Target, a polyketide cyclase from Radiobacillus deserti: MLIRRPVEEVFDAFVNPEITTKFWFTKSSGTLAKGKVIRWEWKMNGVWDKIFVRDLEVNRRIVIEFSDRTFMEWTFLEKPENHTFVRIEHYGFDSYNVASVNRAMDSMGNLTAVLCGLKALLEHHIRLYFIEDQNPDILVQQ

Starting minibinder, 68 residues: KKKSLRIEIEDADNDDPNTISLKTKLYDEDDETLATATLTIDLETGEGEYIANFDGKTYKFFFFFKKK

Predicted starting complex, target first:
């Protein structure tokens, strides 16, 4: 995904919980650093996880291991006009079964929303508050 | 690489500066597409649409965002 902001700003948004909590999790135990265990909380869902920062290369790359032994890799590429291209992969679901597919489907929806929120925040200065507890029956179904 | 399920973010075409759109894919252990999803957000109205395709079925969800 292209984000029309400097790589230092985009990278800092993922590392600095003062920024990350505006578009992803709601609480963090600290700034990301290689070799650290960090606690993330999603207050709206009552969900939390301990993550391990396996790699962190300033303005270049972050690799996170989740407690379910899956991995998320973020890469940051500088582009012309001081823009940033962000690539994200979530991988390492060890088995092809219903439980693993369900976790992957949940992650797919979550990552899509997170990245859209990041682009809105950094490019448009808009903080999006997703209304998840709203009943789908109120929305128009196609 | 070990065979596993994986999610990748794909670029989505977006010609509208007031719209944010993103596409994702879920790949199975044979690198075949299991599911796709597209999220589109209208920054003016705060309206969002999530479309997912999985197991031959299409799922559509409409929702709203609050802005600050």
């Amino acid at each position: 995904m292209l984000i029309r902001r400097p790589v230092e700003e985009v990278f800092d948004a993922f590392v600095n919980p003062e920024i990350t909590t505006k578009f992803w999790f709601t609480k963090s135990s600290g700034t990301l650093a290689k070799g650290k265990v960090i606690r993330w909380e999603w207050k709206m869902n009552g969900v939390w996880d301990k993550i391990f920062v396996r790699d962190l290369e300033v303005n270049r790359r972050i690799v996170i291991e989740f407690s379910d032994r899956t991995f998320m890799e973020w890469t940051f590429l500088e582009k012309p006009e001081n823009h940033t291209f962000v690539r994200i992969e979530h991988y390492g679901f060890d088995s092809y079964n219903v439980a693993s597919v369900n976790r992957a489907m949940d992650s797919m929806g979550n990552l899509t929303a997170v990245l859209c929120g990041l682009k809105a925040l950094l490019e448009h200065h808009i903080r999006l508050y997703f209304i998840e507890d709203q009943n789908p029956d109120i929305l128009v179904q196609q | 690489k070990k065979k596993s399920l994986r999610i990748e973010i794909e670029d989505a075409d977006n010609d509208d500066p007031n719209t944010i759109s993103l596409k994702t894919k879920l790949y199975d252990e044979d690198d075949e597409t299991l599911a796709t999803a597209t999220l589109t957000i209208d920054l003016e109205t705060g309206e969002g649409e999530y479309i997912a395709n999985f197991d031959g079925k299409t799922y559509k969800f409409f929702f709203f965002f609050k802005k600050k």

The binder's first strand pairs with the target strand around I88 and H90, while its C-terminal end runs beside target Y129. In between, its sheet covers the target helix that carries M108, T112 and C116. All structures and binding effects here are computed, and none is measured. Mutations are always in the binder, and each design is compared with the template, the best sequence up to that point.

## Design 1

What does I7V/L22A do? The modelled interface improves greatly, and this becomes the template. On the first strand, V7 keeps its backbone hydrogen bond to target H90 and its contacts with A104 and M108, but touches fewer residues than isoleucine. On the second, A22 gives up target C116 and retains M1, T112 and L115. Smaller side chains may let the sheet settle against the helix, though neither mutation can be credited alone.

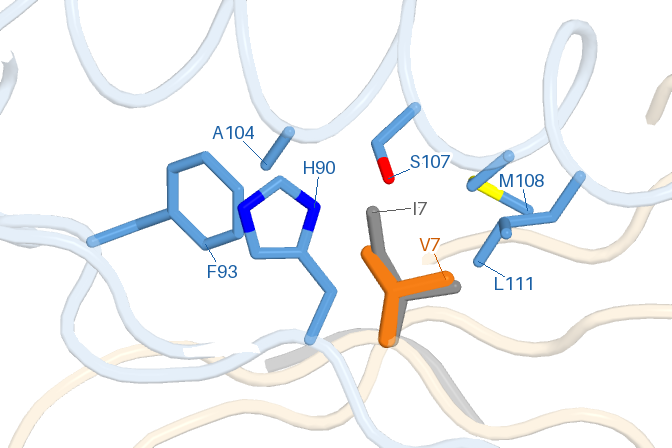
I7V beside target H90, A104 and M108, with the old side chain gray, the new one orange and target residues blue. Throughout, dashed lines are the polar contacts of just the one model drawn; the text goes by what most predictions agree on, which may be fewer bonds.

## Design 2

How does D11F/F61Y fare? It is predicted to bind more weakly. Loop residue 11 touches target F85 either way, while Y61, on the fifth strand, loses phenylalanine's contact with target I138. The added hydroxyl may suit that nonpolar neighbor poorly.

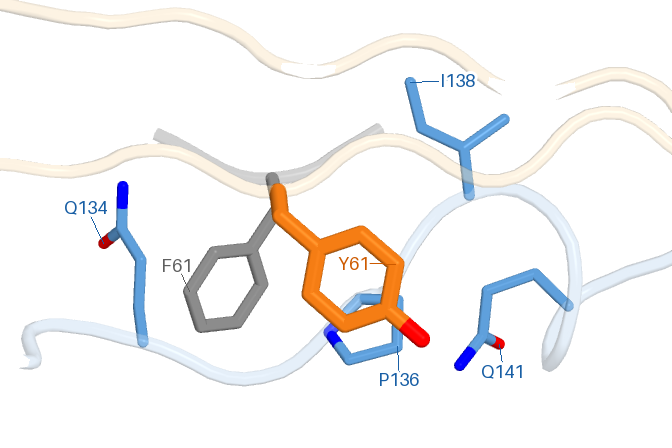
F61Y with target P136 and I138.

## Design 3

And K2Y/K25E/F63K/K66F? The combination is predicted to be deleterious. Y2 and E25 only graze the target. K63 loses the ring contact with target F130, and F66 exchanges a backbone hydrogen bond to Y129 for contacts with I126 and L128. A loosened C-terminal end is a plausible cause.

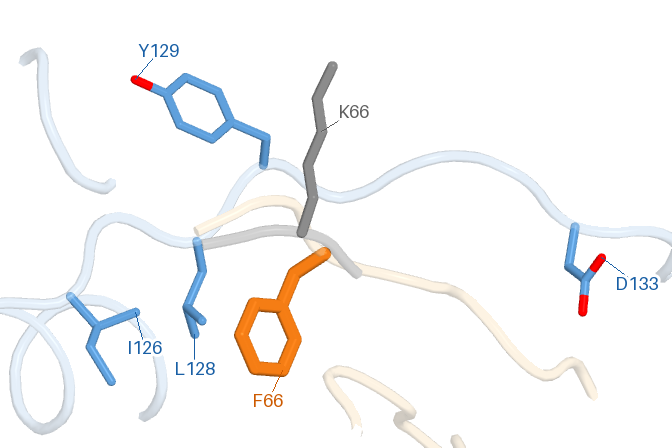
K66F with target I126, L128 and Y129.

## Design 4

Does S4M/S21A matter? It is predicted to be neutral, so the template stays. Residue 4 still rests against target G92, and residue 21 still only brushes M1 and C116.

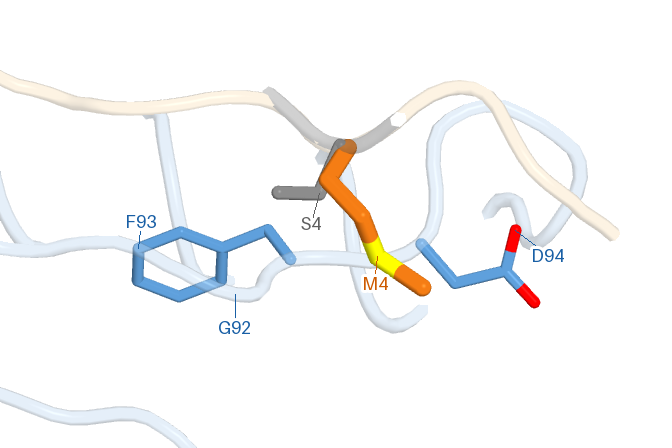
S4M beside target G92, F93 and D94.

## Design 5

What follows from V7L/K23Y? The modelled interface deteriorates sharply. L7 reaches target H90, S107 and L111 but leaves A104, and binder A22 loses target L115. Y23 gives up lysine's faint contact with T112. Leucine may crowd the space between strand and helix, although the tyrosine could contribute.

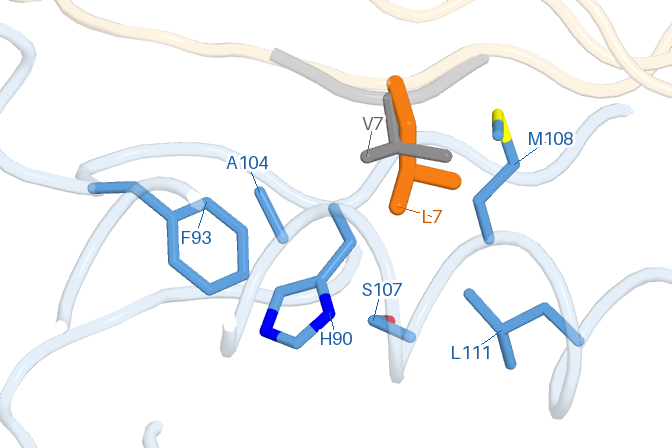
V7L among target H90, S107, M108 and L111.

## Design 6

What about F64P/F65V/K66E/K67M? It is superior by the score and becomes the template. P64, lacking an amide hydrogen, loses backbone pairing with target I131 but accepts a hydrogen bond from N135. V65 retains target L128 and F130, E66 stays paired with Y129 and adds I131, and M67 adds L128 to I126. Binder L39 and Y50 also reach target L139. The gain may reflect broader nonpolar contact from the four mutations together.

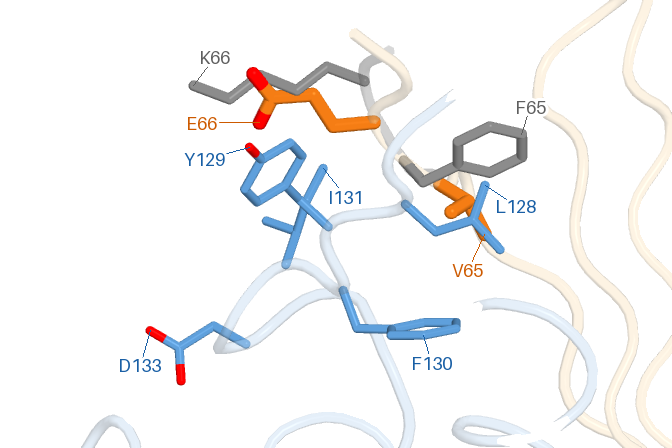
K66E and F65V along target L128, Y129, F130 and I131.

## Design 7

How does V7H/M67E compare? It is predicted to bind much more weakly. H7 forms a hydrogen bond to target S107 but loses backbone pairing with H90. E67 abandons target I126 and L128. Both mutations put polar groups into greasy surroundings, which probably costs more than the new bond repays.

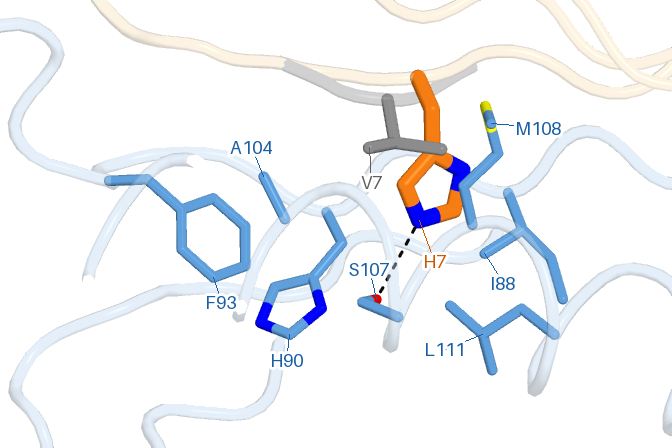
H7 from V7H among target H90, S107, M108 and L111.

## Design 8

What happens with D15W/T24A/Y50N/F63N? The set is predicted to be strongly deleterious. W15 forfeits a salt bridge to target R4, and A24 loses T112 and a hydrogen bond to the M108 backbone. N50 drops target G109, I138 and L139, while N63 drops N135, P136 and L139. Small polar amides probably cannot replace rings on this patch, but the losses cannot be separated.

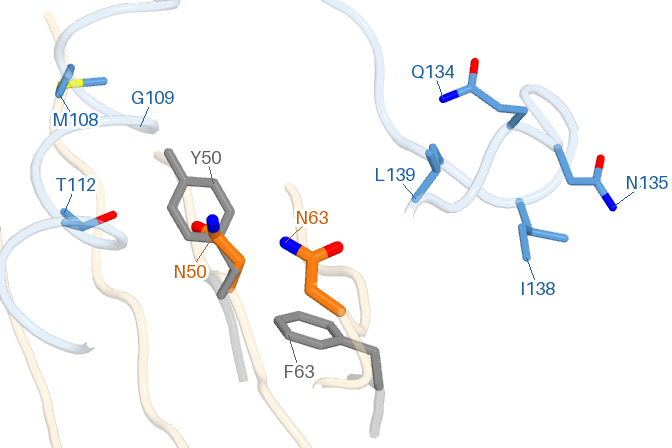
Y50N and F63N near target G109, N135, I138 and L139.

## Design 9

Where does V7M/F61Y rank? It is inferior by the score. Y61 keeps target P136. M7, like leucine earlier, reaches target L111 and leaves A104, while binder A22 loses M1 and L115. Crowding is again plausible, though F61Y also appears in design 2 and may share the blame.

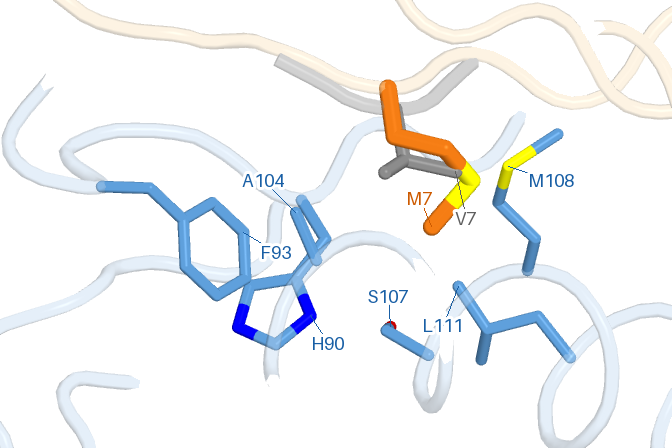
V7M among target H90, A104, M108 and L111.

## Design 10

What comes of I9S/T24L? The pair is predicted to be beneficial and is carried forward as the template. S9 gives up packing against target R87, I88 and L115, but keeps its backbone pairing and adds a hydrogen bond to the I88 backbone. L24 trades its hold on target M108 for L111, retaining T112. Serine may reinforce the strand pairing while leucine supplies nonpolar bulk against the helix; neither is tested alone.

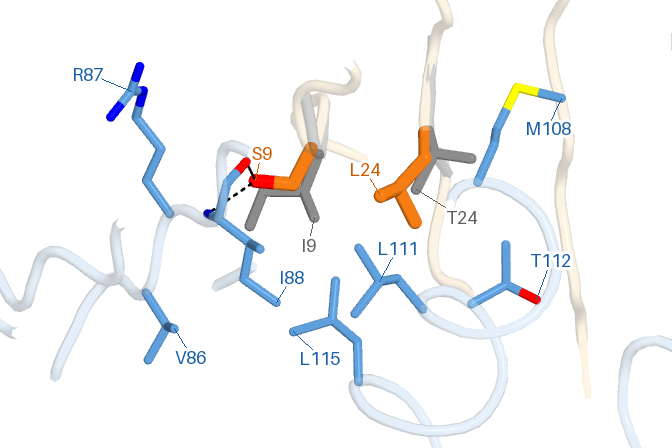
I9S and T24L with target I88, L111, T112 and L115.

## Design 11

Does K2R/F61K change anything? The predicted binding is about the same, and the template stands. Residue 2 remains free of the target. K61 replaces contact with target P136 by a hydrogen bond to the Q134 backbone, perhaps an even exchange.

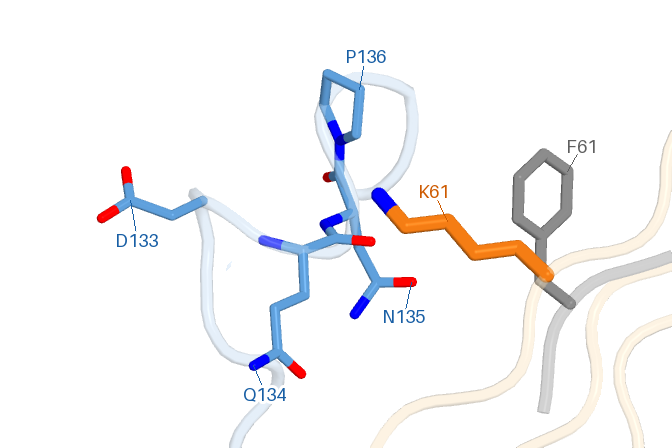
F61K beside target Q134, N135 and P136.

## Design 12

What is the effect of R6V/E8D? The modelled interface deteriorates. On the first strand, V6 still touches target Y91 but cannot form arginine's salt bridge with E89. D8 preserves the bridge to target R87. The missing charge pair is a likely cause, and binder L5 also loses a backbone bond to target G92.

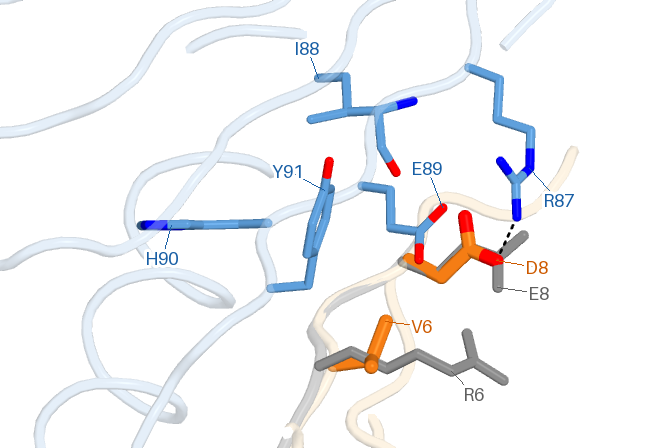
R6V and E8D facing target R87, E89 and Y91.

## Design 13

And K2R/F62R? This is predicted to be neutral and is not kept. Neither position holds a lasting contact with the target before or after, which probably explains the tolerance.

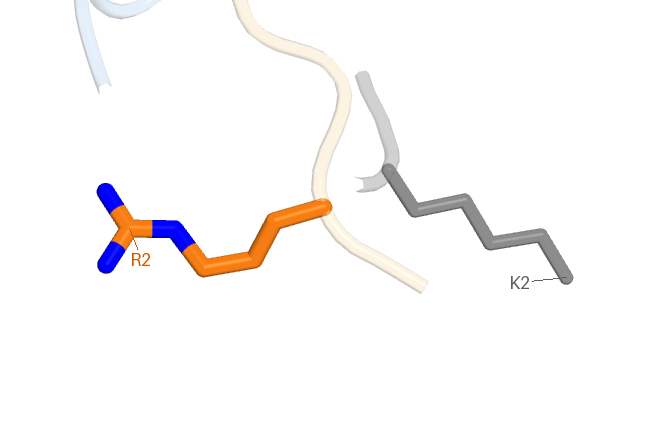
K2R, with the old binder laid onto the new pose and no target residue near enough to draw.

## Design 14

How does Y50F/N53T/V65F/M67I perform? Weaker binding is predicted. F50 loses target L139, I67 loses L128, and binder L39 loses F130 and L139. F65 adds target Y129, while residue 53 stays out of contact. These changes undo several contacts gained in design 6, suggesting that shape matters here as well as hydrophobicity.

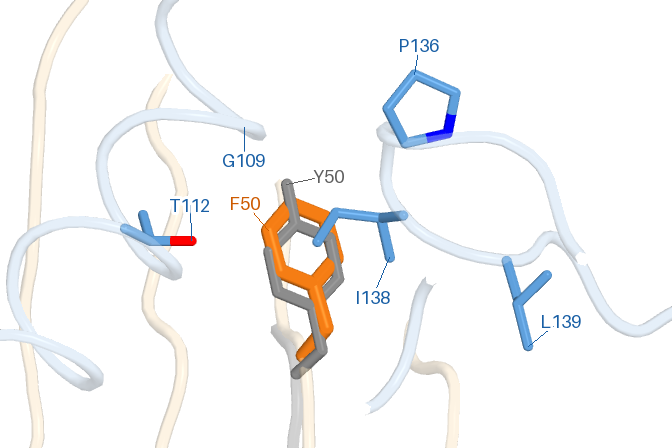
Y50F with target G109, I138 and L139.

## Design 15

What does K2R/K68N bring? The modelled interface is essentially unchanged, as is the template. R2 again makes no contact. Terminal N68 keeps lysine's backbone bond to target R127 and its contact with Y129, so the positive charge seems dispensable.

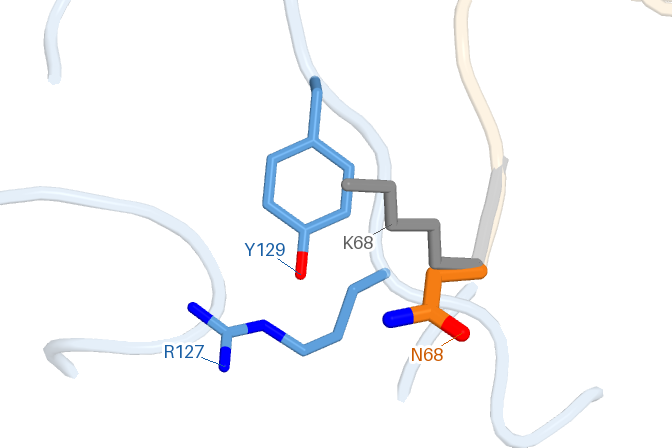
K68N beside target R127 and Y129.

## Design 16

What about L39F/Y50L? It is far inferior by the score. F39, on the third strand, keeps target T112, A113, C116 and F130 but loses L139. L50, on the fourth, leaves G109 and I138 and only skims T112 and L139. Binder F63 also loses target N135, P136 and L139. Moving the ring from 50 to 39 appears to disrupt this whole cluster.

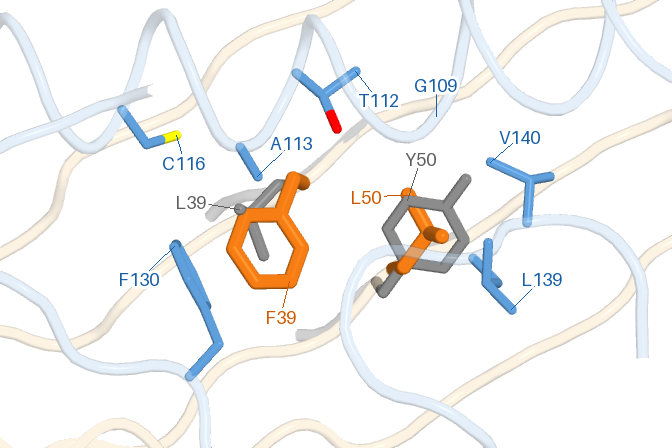
L39F and Y50L among target T112, C116, F130 and L139.

## Design 17

How does I20Y/K25E turn out? Much weaker binding is predicted. Y20 gains a hydrogen bond to target H124 but leaves C116, and binder L43 loses H124. Residue 25 only grazes M108 either way. The ring may be too large for this end of the helix, although K25E, also present in design 3, cannot be cleared.

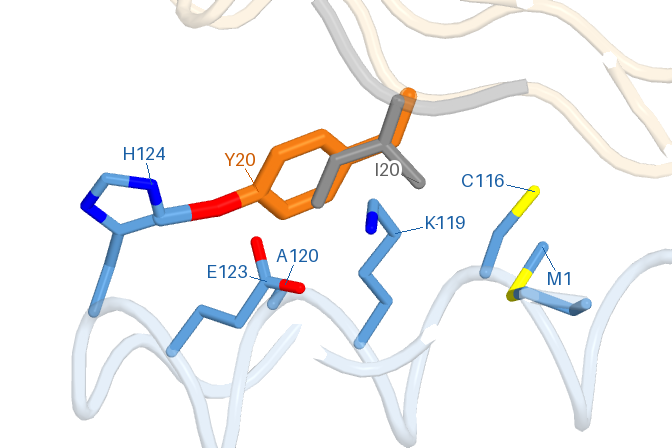
I20Y with target C116, K119, A120 and H124.

## Design 18

Does F54L/F61L make a difference? It is predicted to be neutral, leaving the template in place. L54 still touches target M105 and L61 still touches P136, so neither contact seems to need an aromatic ring.

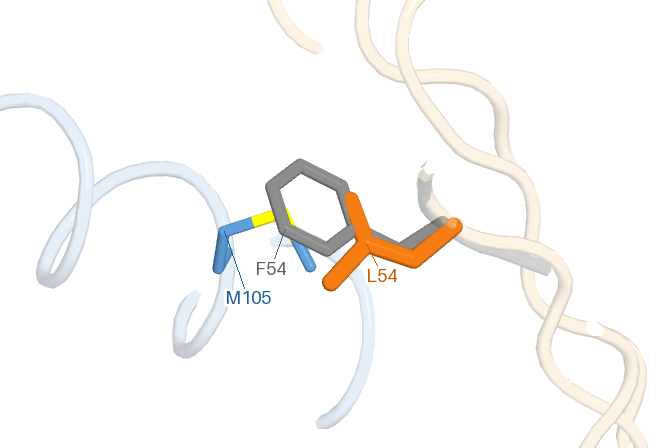
F54L beside target M105.

## Design 19

What results from S4D/L5D/V7T/P17F? The modelled interface deteriorates severely. D5 loses backbone bonds to target G92 and F93, along with contacts to S95 and V101. T7 leaves target H90, A104 and M108 for R87, and D4 shifts from G92 to F93. Residue 17 remains marginal. Polar replacements for inward-facing nonpolar side chains probably unseat the first strand.

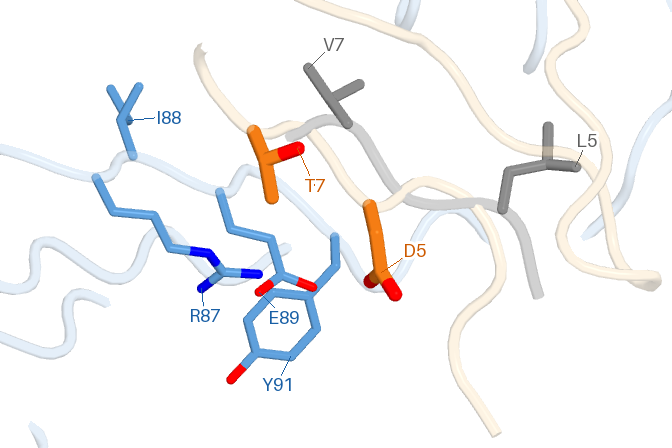
L5D and V7T near target R87, E89 and Y91, with the old binder laid onto the new pose.

## What the target wants

The best overall is design 10, which carries I7V/I9S/L22A/T24L/F64P/F65V/K66E/K67M and is predicted to bind far more tightly than the starting binder.

Final sequence: KKKSLRVESEDADNDDPNTISAKLKLYDEDDETLATATLTIDLETGEGEYIANFDGKTYKFFFPVEMK

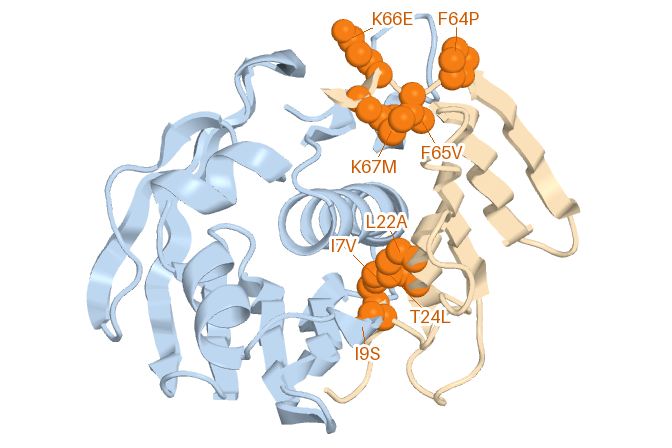
The final complex, with the target pale blue, the binder pale orange and side chains that differ from the start as orange spheres.

The predictions favor backbone pairing at both ends of the binder: residues 5, 7 and 9 with the target strand from I88 to F93, and residues 66 and 68 with target Y129 and R127. The first strand does best with nonpolar L5, compact V7 and R6 opposite target E89. Against the helix, the favored set is I20, small A22 and L24, the last introduced together with S9. Binder L39, Y50 and F63 gather around target L139, while V65 and M67 give nonpolar cover to L128.

Binder positions 2, 54, 61, 62 and 68 accept at least some substitutions with little predicted effect. Since every design combines mutations, the cautions are inferences: avoid larger or polar side chains at 7, charge at 5, rings at 20 and 39, loss of the rings at 50 and 63, and glutamate at 67.